Shaping a nanobody interface on a SunI-like PH domain

The surface covered by this nanobody consists of a helix and a neighboring β-strand. It belongs to a sublancin immunity protein SunI-like PH domain-containing protein from an unclassified Bacillus, and the sequence used may represent a single domain.

Target sequence: MTVEIMDNEDFIILKWQLSHIEIPKNDILSIKQDDTYAGDPSATVRLGFPYASTDRLLIETRHDKYLVFTNESPKFLRILQTEVK

Starting nanobody: QVQLVESGGGLVQAGGSLRLSCAASGRTSSLDAIGWFRQAPGKEREIVGAIYLIIDSTYYADSVRGRVTISRDYAQNTVYLQMNSLKPEDTAVYYCAATTTFYPAVRLSRSTFDYWGQGTQVTVSS

Modelled complex:
């Protein structure tokens, strides 16, 4: 049970339990590693379980901050670097 | 703190090749990317390309795509810029830069990099 990430031409898609979130690629500003156990409290959306993960990724967008708890940071970073065509 | 030192600049004939080096020291384990920039006389500093250290992926600006390659030597903590088919318009001071934040490639700019080297001059003569 992990946070899933996918993309298409225009969107990044995050899935966690029943949540299905689409983020326009143009909205993504930066991604930071968060080194705190519970993650940055300023995040507006939180996905995944902190105790079951090694990494905390803070995805800053134009509208929201997404905190993702994951063991798969490189996979997230590869998808999150993609540009809009 | 991270320190960056460029080397390998010099004078080269048009059509020639040159390899620049960027030696990183200090707290390098926190770096997400190392980039190469250049500044020609009278122009703004512009990105040439970058390497994302975590995912081992490279980005190249359109103006140099196909003529440059960025690579790294993990043992020596060094990033290289190999430039081929050099043109007089490639004449510039070349800078190595580093950032601790991951940015999508489309957002990489002078302002997204935190640490900078002093630069190395590349002069391409016709």
């Amino acid at each position: 049970m992990t946070v899933e990430i996918m993309d298409n031409e225009d969107f990044i898609i995050l899935k966690w339990q029943l949540s299905h979130i689409e983020i326009p690629k143009n909205d993504i500003l930066s991604i930071k590693q968060d080194d705190t156990y519970a993650g940055d409290p300023s995040a507006t959306v939180r996905l995944g379980f902190p105790y079951a993960s090694t990494d905390r990724l803070l995805i800053e967008t134009r509208h929201d901050k997404y905190l993702v708890f994951t063991n798969e940071s490189p996979k997230f970073l590869r998808i999150l670097q993609t540009e809009v065509k | 703190q991270v320190q960056l030192v460029e080397s390998g600049g010099g004078l080269v004939q048009a059509g020639g090749s040159l390899r620049l080096s960027c030696a990183a020291s200090g707290r390098t384990s926190s770096l997400d990317a190392i980039g190469w920039f250049r500044q020609a006389p009278g122009k703004e500093r512009e990105i040439v390309g970058a390497i994302y250290l975590i995912i081992d992926s490279t980005y190249y600006a359109d103006s140099v795509r196909g003529r440059v390659t960025i690579s790294r030597d993990y043992a020596q903590n060094t990033v290289y810029l190999q430039m081929n088919s050099l043109k007089p318009e490639d004449t510039a001071v070349y800078y190595c830069a580093a950032t601790t934040t991951f940015y999508p490639a489309v957002r990489l700019s002078r302002s997204t990099f935190d640490y900078w080297g002093q630069g190395t001059q590349v002069t391409v003569s016709s």

All structures here are predicted, and every verdict on binding is computed from them rather than measured. Residues are numbered sequentially along each chain, not by an antibody scheme.

At the start, the binder's CDR2 loop lies on the helix: I54 touches target L77, I55 touches target P74, L77, R78 and Q81, and S57 hydrogen-bonds to Q81. CDR3 follows the strand, where binder F102 forms a backbone-to-backbone hydrogen bond with target I31. Each candidate is made from, and compared with, the best design so far, called the incumbent.

1. The first candidate changes D to L at position 32 in CDR1 and I to F at position 54 in CDR2. The aspartate has no steady target contact, and the isoleucine rests on target L77. The pair is flagged as probably tighter than the start and becomes the incumbent. The pose shifts: both new residues touch L77 and make backbone hydrogen bonds to target Q81, while F54 also covers target P74 and R78. Binder I55 and F102 leave L77. Better burial of the helix is a plausible cause, but this comparison cannot divide the credit.

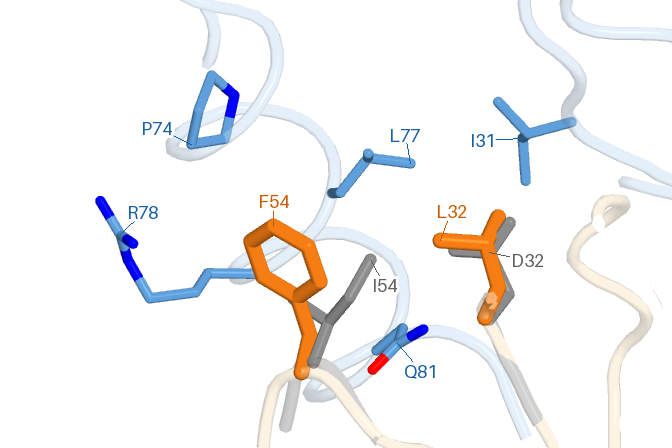
D to L at position 32 and I to F at position 54, with the old binder laid onto the new pose, old side chains gray, new ones orange, and target I31, P74, L77, R78 and Q81 blue. Here and below, any dashes link polar atoms that lie close in one sampled model; the text goes by what most predictions agree on, which may be fewer bonds.

2. The mutation F to L at position 54 replaces the ring lying against target P74, L77 and R78. Modeling suggests that the binder loses much of its affinity, and the incumbent stands. No reliable pose emerges. Leucine is also hydrophobic, so the patch seems to call for the broad face of a ring.

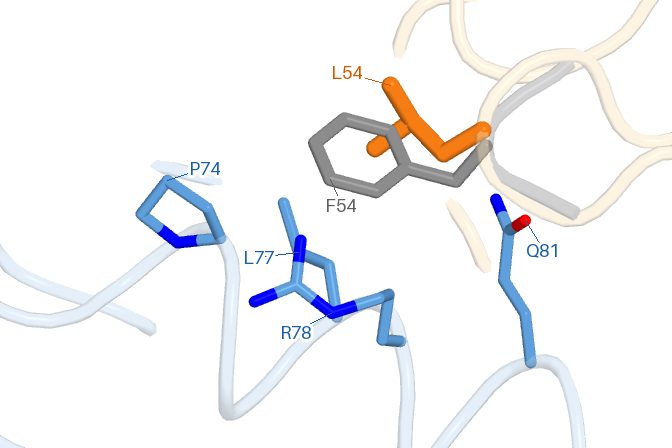
F to L at position 54, laid onto the earlier pose beside target P74, L77, R78 and Q81.

3. In CDR3, P to Q at position 104 replaces a residue that now touches target V84. The change hurts predicted binding badly, so proline stays. The candidate cannot be placed with confidence. Proline restricts backbone rotation, and its loss may leave the loop less well shaped for the strand.

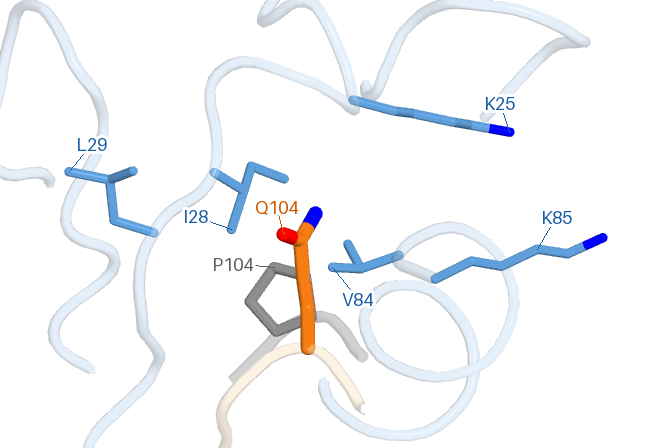
P to Q at position 104, near target I28, L29 and V84.

4. Here F to E at position 102 is examined. Besides its backbone bond, the phenylalanine presses against target I31 and Q81. Predicted binding is greatly diminished, and the mutation is dropped. There is no dependable pose to inspect, but burying a carboxylate beside I31 would probably cost hydration that nothing repays.

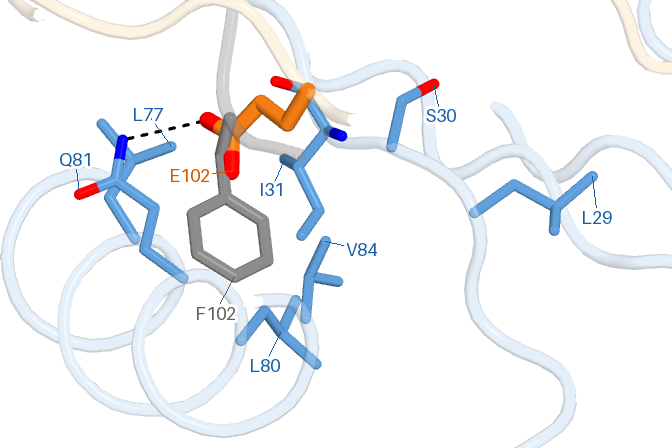
F to E at position 102, among target I31, L80, Q81 and V84.

5. The mutation I to Y at position 55 alters a side chain resting on target R78, Q81 and T82. It is predicted to make the binder bind far worse, and isoleucine is kept. The model finds no convincing arrangement, perhaps because a long, rigid ring does not fit this close to the helix.

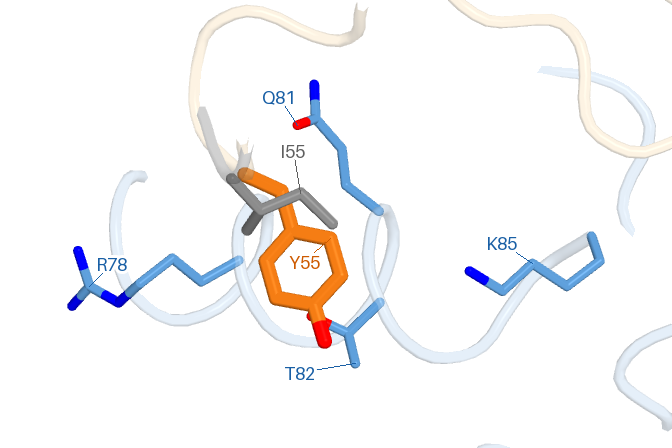
I to Y at position 55, laid onto the earlier pose beside target R78, Q81, T82 and K85.

6. With F to Q at position 54, an amide replaces the ring covering target P74, L77 and R78. This candidate is probably much looser than the incumbent and is set aside. Its pose is unresolved. Glutamine likely offers too little flat, nonpolar surface to cover the helix.

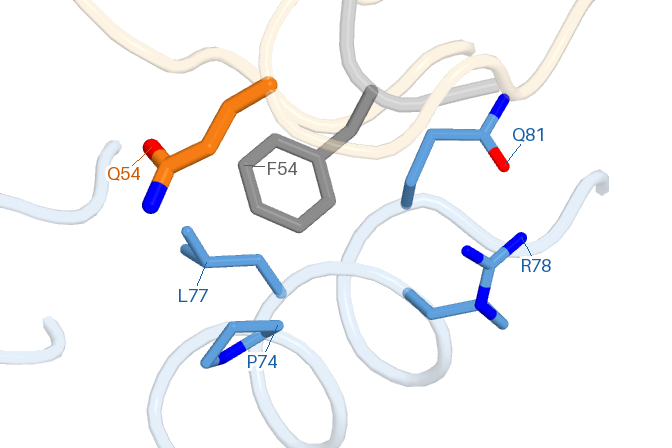
F to Q at position 54, with target P74, L77, R78 and Q81.

7. The mutation F to W at position 54 enlarges the ring on that same patch. Modeling suggests that the binder roughly retains its affinity, so the incumbent remains. Tryptophan contacts target L77 and Q81, hydrogen-bonding to the latter, but leaves P74 and R78. Binder L32, Y52 and I55 lose interactions with Q81, while contacts appear along the strand. A larger aromatic group appears tolerable, with gains and losses canceling.

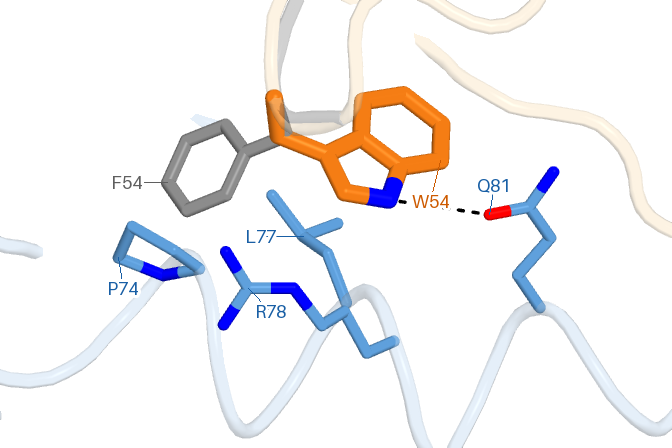
F to W at position 54, with the old binder laid onto the new pose beside target P74, L77, R78 and Q81.

8. Binding is evaluated for V to N at position 106, a CDR3 site with no persistent target contact. The mutation neither helps nor hurts predicted binding appreciably and is not adopted. Asparagine also stays clear of the target, which probably explains the tolerance.

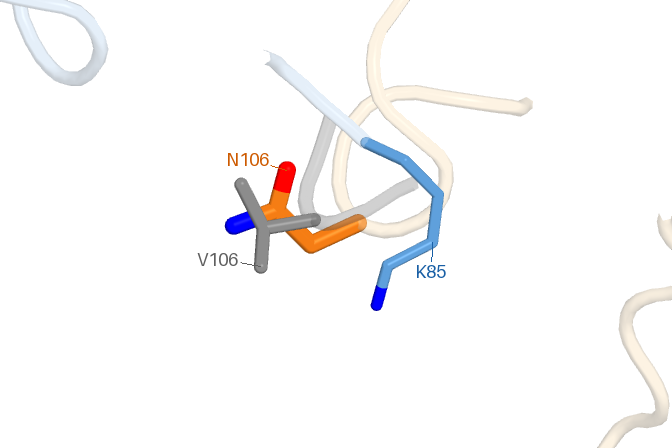
V to N at position 106, with target K85.

9. Here F to V at position 102 replaces the ring against target I31 and Q81 with a branched aliphatic group. Modeled binding is diminished, and phenylalanine stays. Valine preserves the backbone bond to I31, but its side chain touches target V84 instead of I31 and Q81. The ring evidently adds something beyond strand pairing, probably by filling the space between strand and helix.

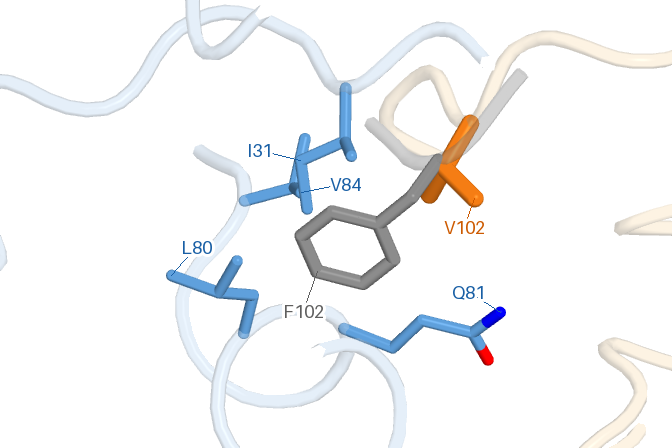
F to V at position 102, with target I31, L80, Q81 and V84.

10. This candidate combines T to N at position 101 with F to H at position 102. The threonine only grazes target S30, I31 and K32, while the phenylalanine sits against I31 and Q81. The pair is expected to bind far worse and is discarded. No trustworthy pose results. The more polar ring is a reasonable suspect, given the other substitutions at 102, but the asparagine may contribute.

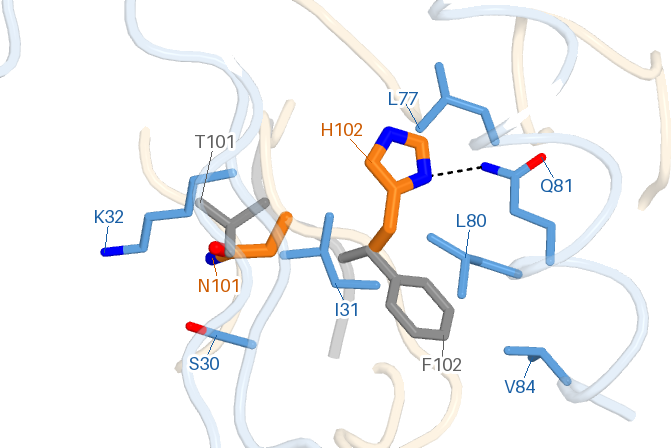
T to N at position 101 and F to H at position 102, with target S30, I31, K32 and Q81.

11. The mutation P to L at position 104 puts a larger nonpolar residue where proline meets target V84. The prediction flags it as probably looser, and the incumbent holds. Leucine reaches target I28, S30, I31 and E83 and pairs its backbone with target L29. These added contacts do not explain the loss. As with glutamine, the missing proline constraint may matter more.

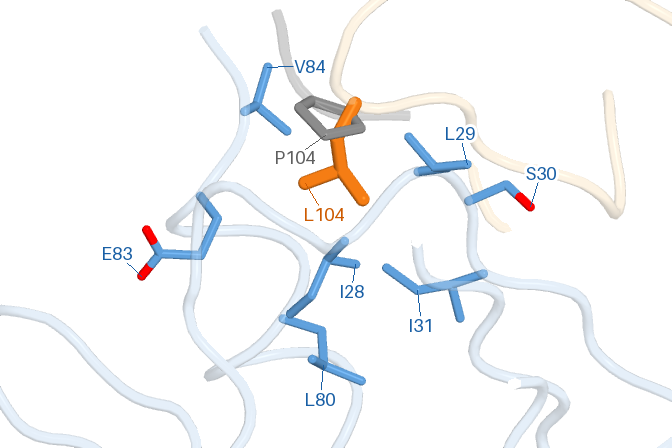
P to L at position 104, with target I28, L29, S30, I31, E83 and V84.

12. In CDR1, A to T at position 33 changes a residue with no steady hold on the target. Modeling suggests that the binder gains affinity, and this candidate becomes the incumbent. Threonine makes no steady contact either. Binder F54 gains a backbone hydrogen bond to target R78, while binder L32 loses its bond to target Q81. The contacts give no clear explanation, although an indirect adjustment of the loops is possible.

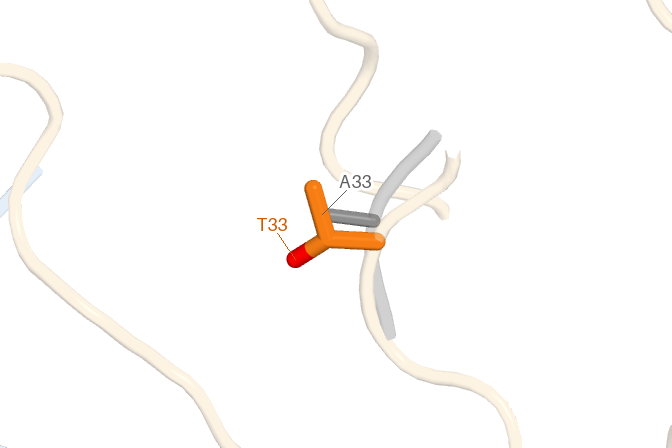
A to T at position 33, with no target residue close enough to be drawn.

13. Binding is evaluated for I to V at position 55 together with T to G at position 101. The isoleucine touches target R78 and Q81, and the threonine touches target K32. The pair hurts predicted binding and is not kept. Valine retains both partners, while glycine only brushes target I31 and K32. Reduced packing or a more flexible CDR3 could be responsible, and neither mutation can be singled out.

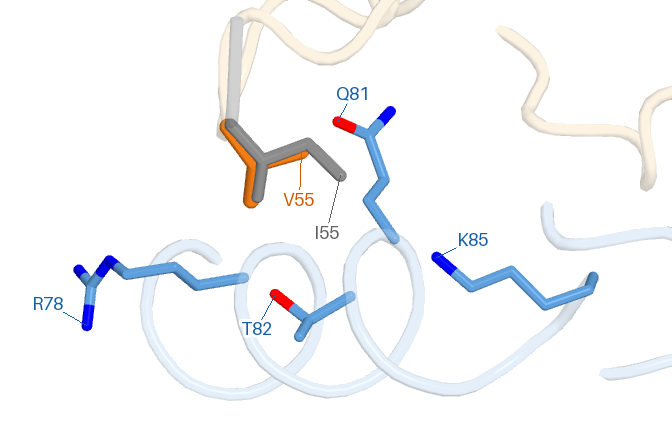
I to V at position 55, with target R78, Q81, T82 and K85.

14. Here L to A at position 32 shortens a side chain lying on target L77. Computed binding is sharply diminished, so leucine stays. Alanine has no stable contact, and the pose shifts, returning binder I55 and F102 to L77 as in the starting design. This single change suggests that L32 helps hold the arrangement adopted in the first candidate.

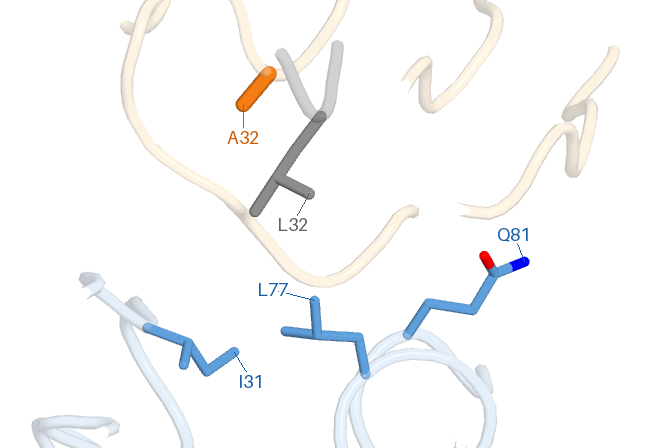
L to A at position 32, with target I31, L77 and Q81.

15. The mutation F to Y at position 54 adds a hydroxyl to a residue that now touches target P74 and L77 and has a backbone hydrogen bond to R78. It is predicted to make the binder bind better and joins the incumbent. Tyrosine lies against all three residues, although that bond is gone. It may preserve the aromatic fit while offering a polar tip better suited to the surroundings of the arginine.

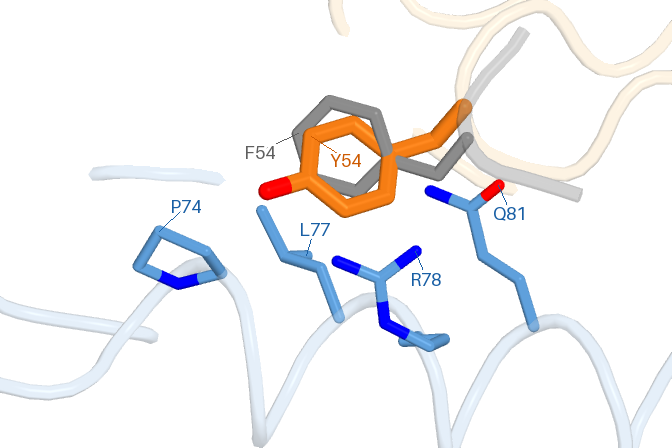
F to Y at position 54, with target P74, L77, R78 and Q81.

16. In the binder's CDR1, S to R at position 30 replaces a serine with no regular target partner. This candidate is flagged as probably tighter and becomes the incumbent. Arginine forms a salt bridge with target D35, lies along target Q33 and makes a backbone hydrogen bond to it. Binder T100 and Y54 gain backbone bonds to target Q33 and Q81 respectively, while binder P104 leaves target V84. The long cationic side chain likely extends the interface to the acidic end of the strand.

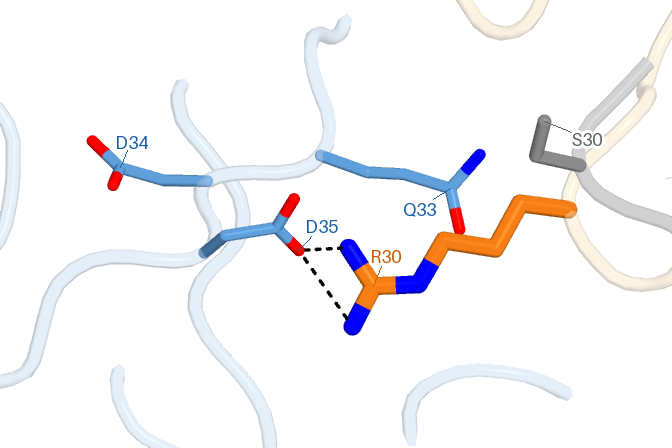
S to R at position 30, with target Q33, D34 and D35.

17. The mutation S to E at position 57 places a negative charge where serine touches target K85. Modeling suggests that affinity is about unchanged, and serine is retained. Glutamate keeps the contact and adds a salt bridge. K85 ends the modeled chain and is probably mobile and well hydrated, so pairing with it may earn little.

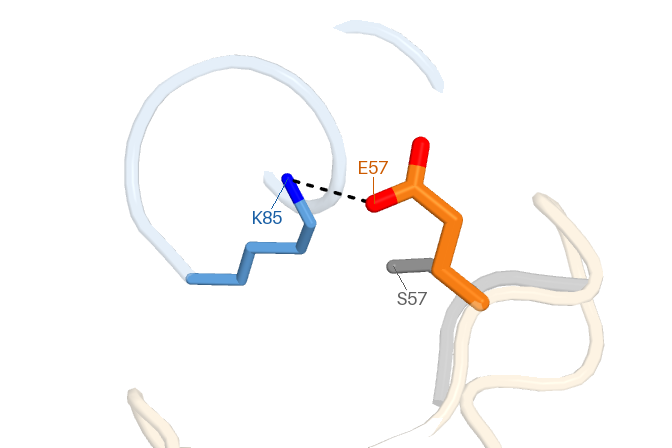
S to E at position 57, with target K85.

The best design overall is candidate 16, which carries R30, L32, T33 and Y54 and is predicted to bind far better than the start.

Final nanobody: QVQLVESGGGLVQAGGSLRLSCAASGRTSRLLTIGWFRQAPGKEREIVGAIYLYIDSTYYADSVRGRVTISRDYAQNTVYLQMNSLKPEDTAVYYCAATTTFYPAVRLSRSTFDYWGQGTQVTVSS

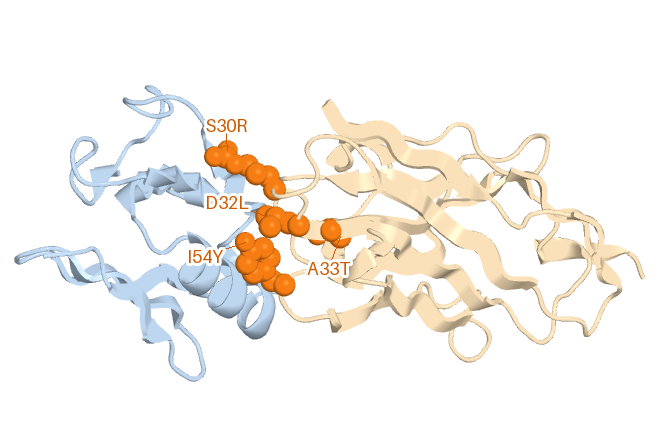
The whole final complex, with the target pale blue, the binder pale orange and side chains that differ from the start as orange spheres.

The predictions favor a binder that holds helix and strand together. On the helix, target L77 is best met by leucine at binder position 32 and an aromatic ring at 54, preferably tyrosine, with isoleucine at 55 beside target R78 and Q81. On the strand, they favor phenylalanine at binder position 102, supplying both a backbone bond and packing against target I31, and arginine at 30 to reach target Q33 and D35. Binder T33 and P104 are also preferred, possibly for their effects on loop shape. The changes to avoid are a shortened side chain at 32, leucine or glutamine at 54, a bulky ring at 55, small or polar residues at 102, and loss of the proline at 104.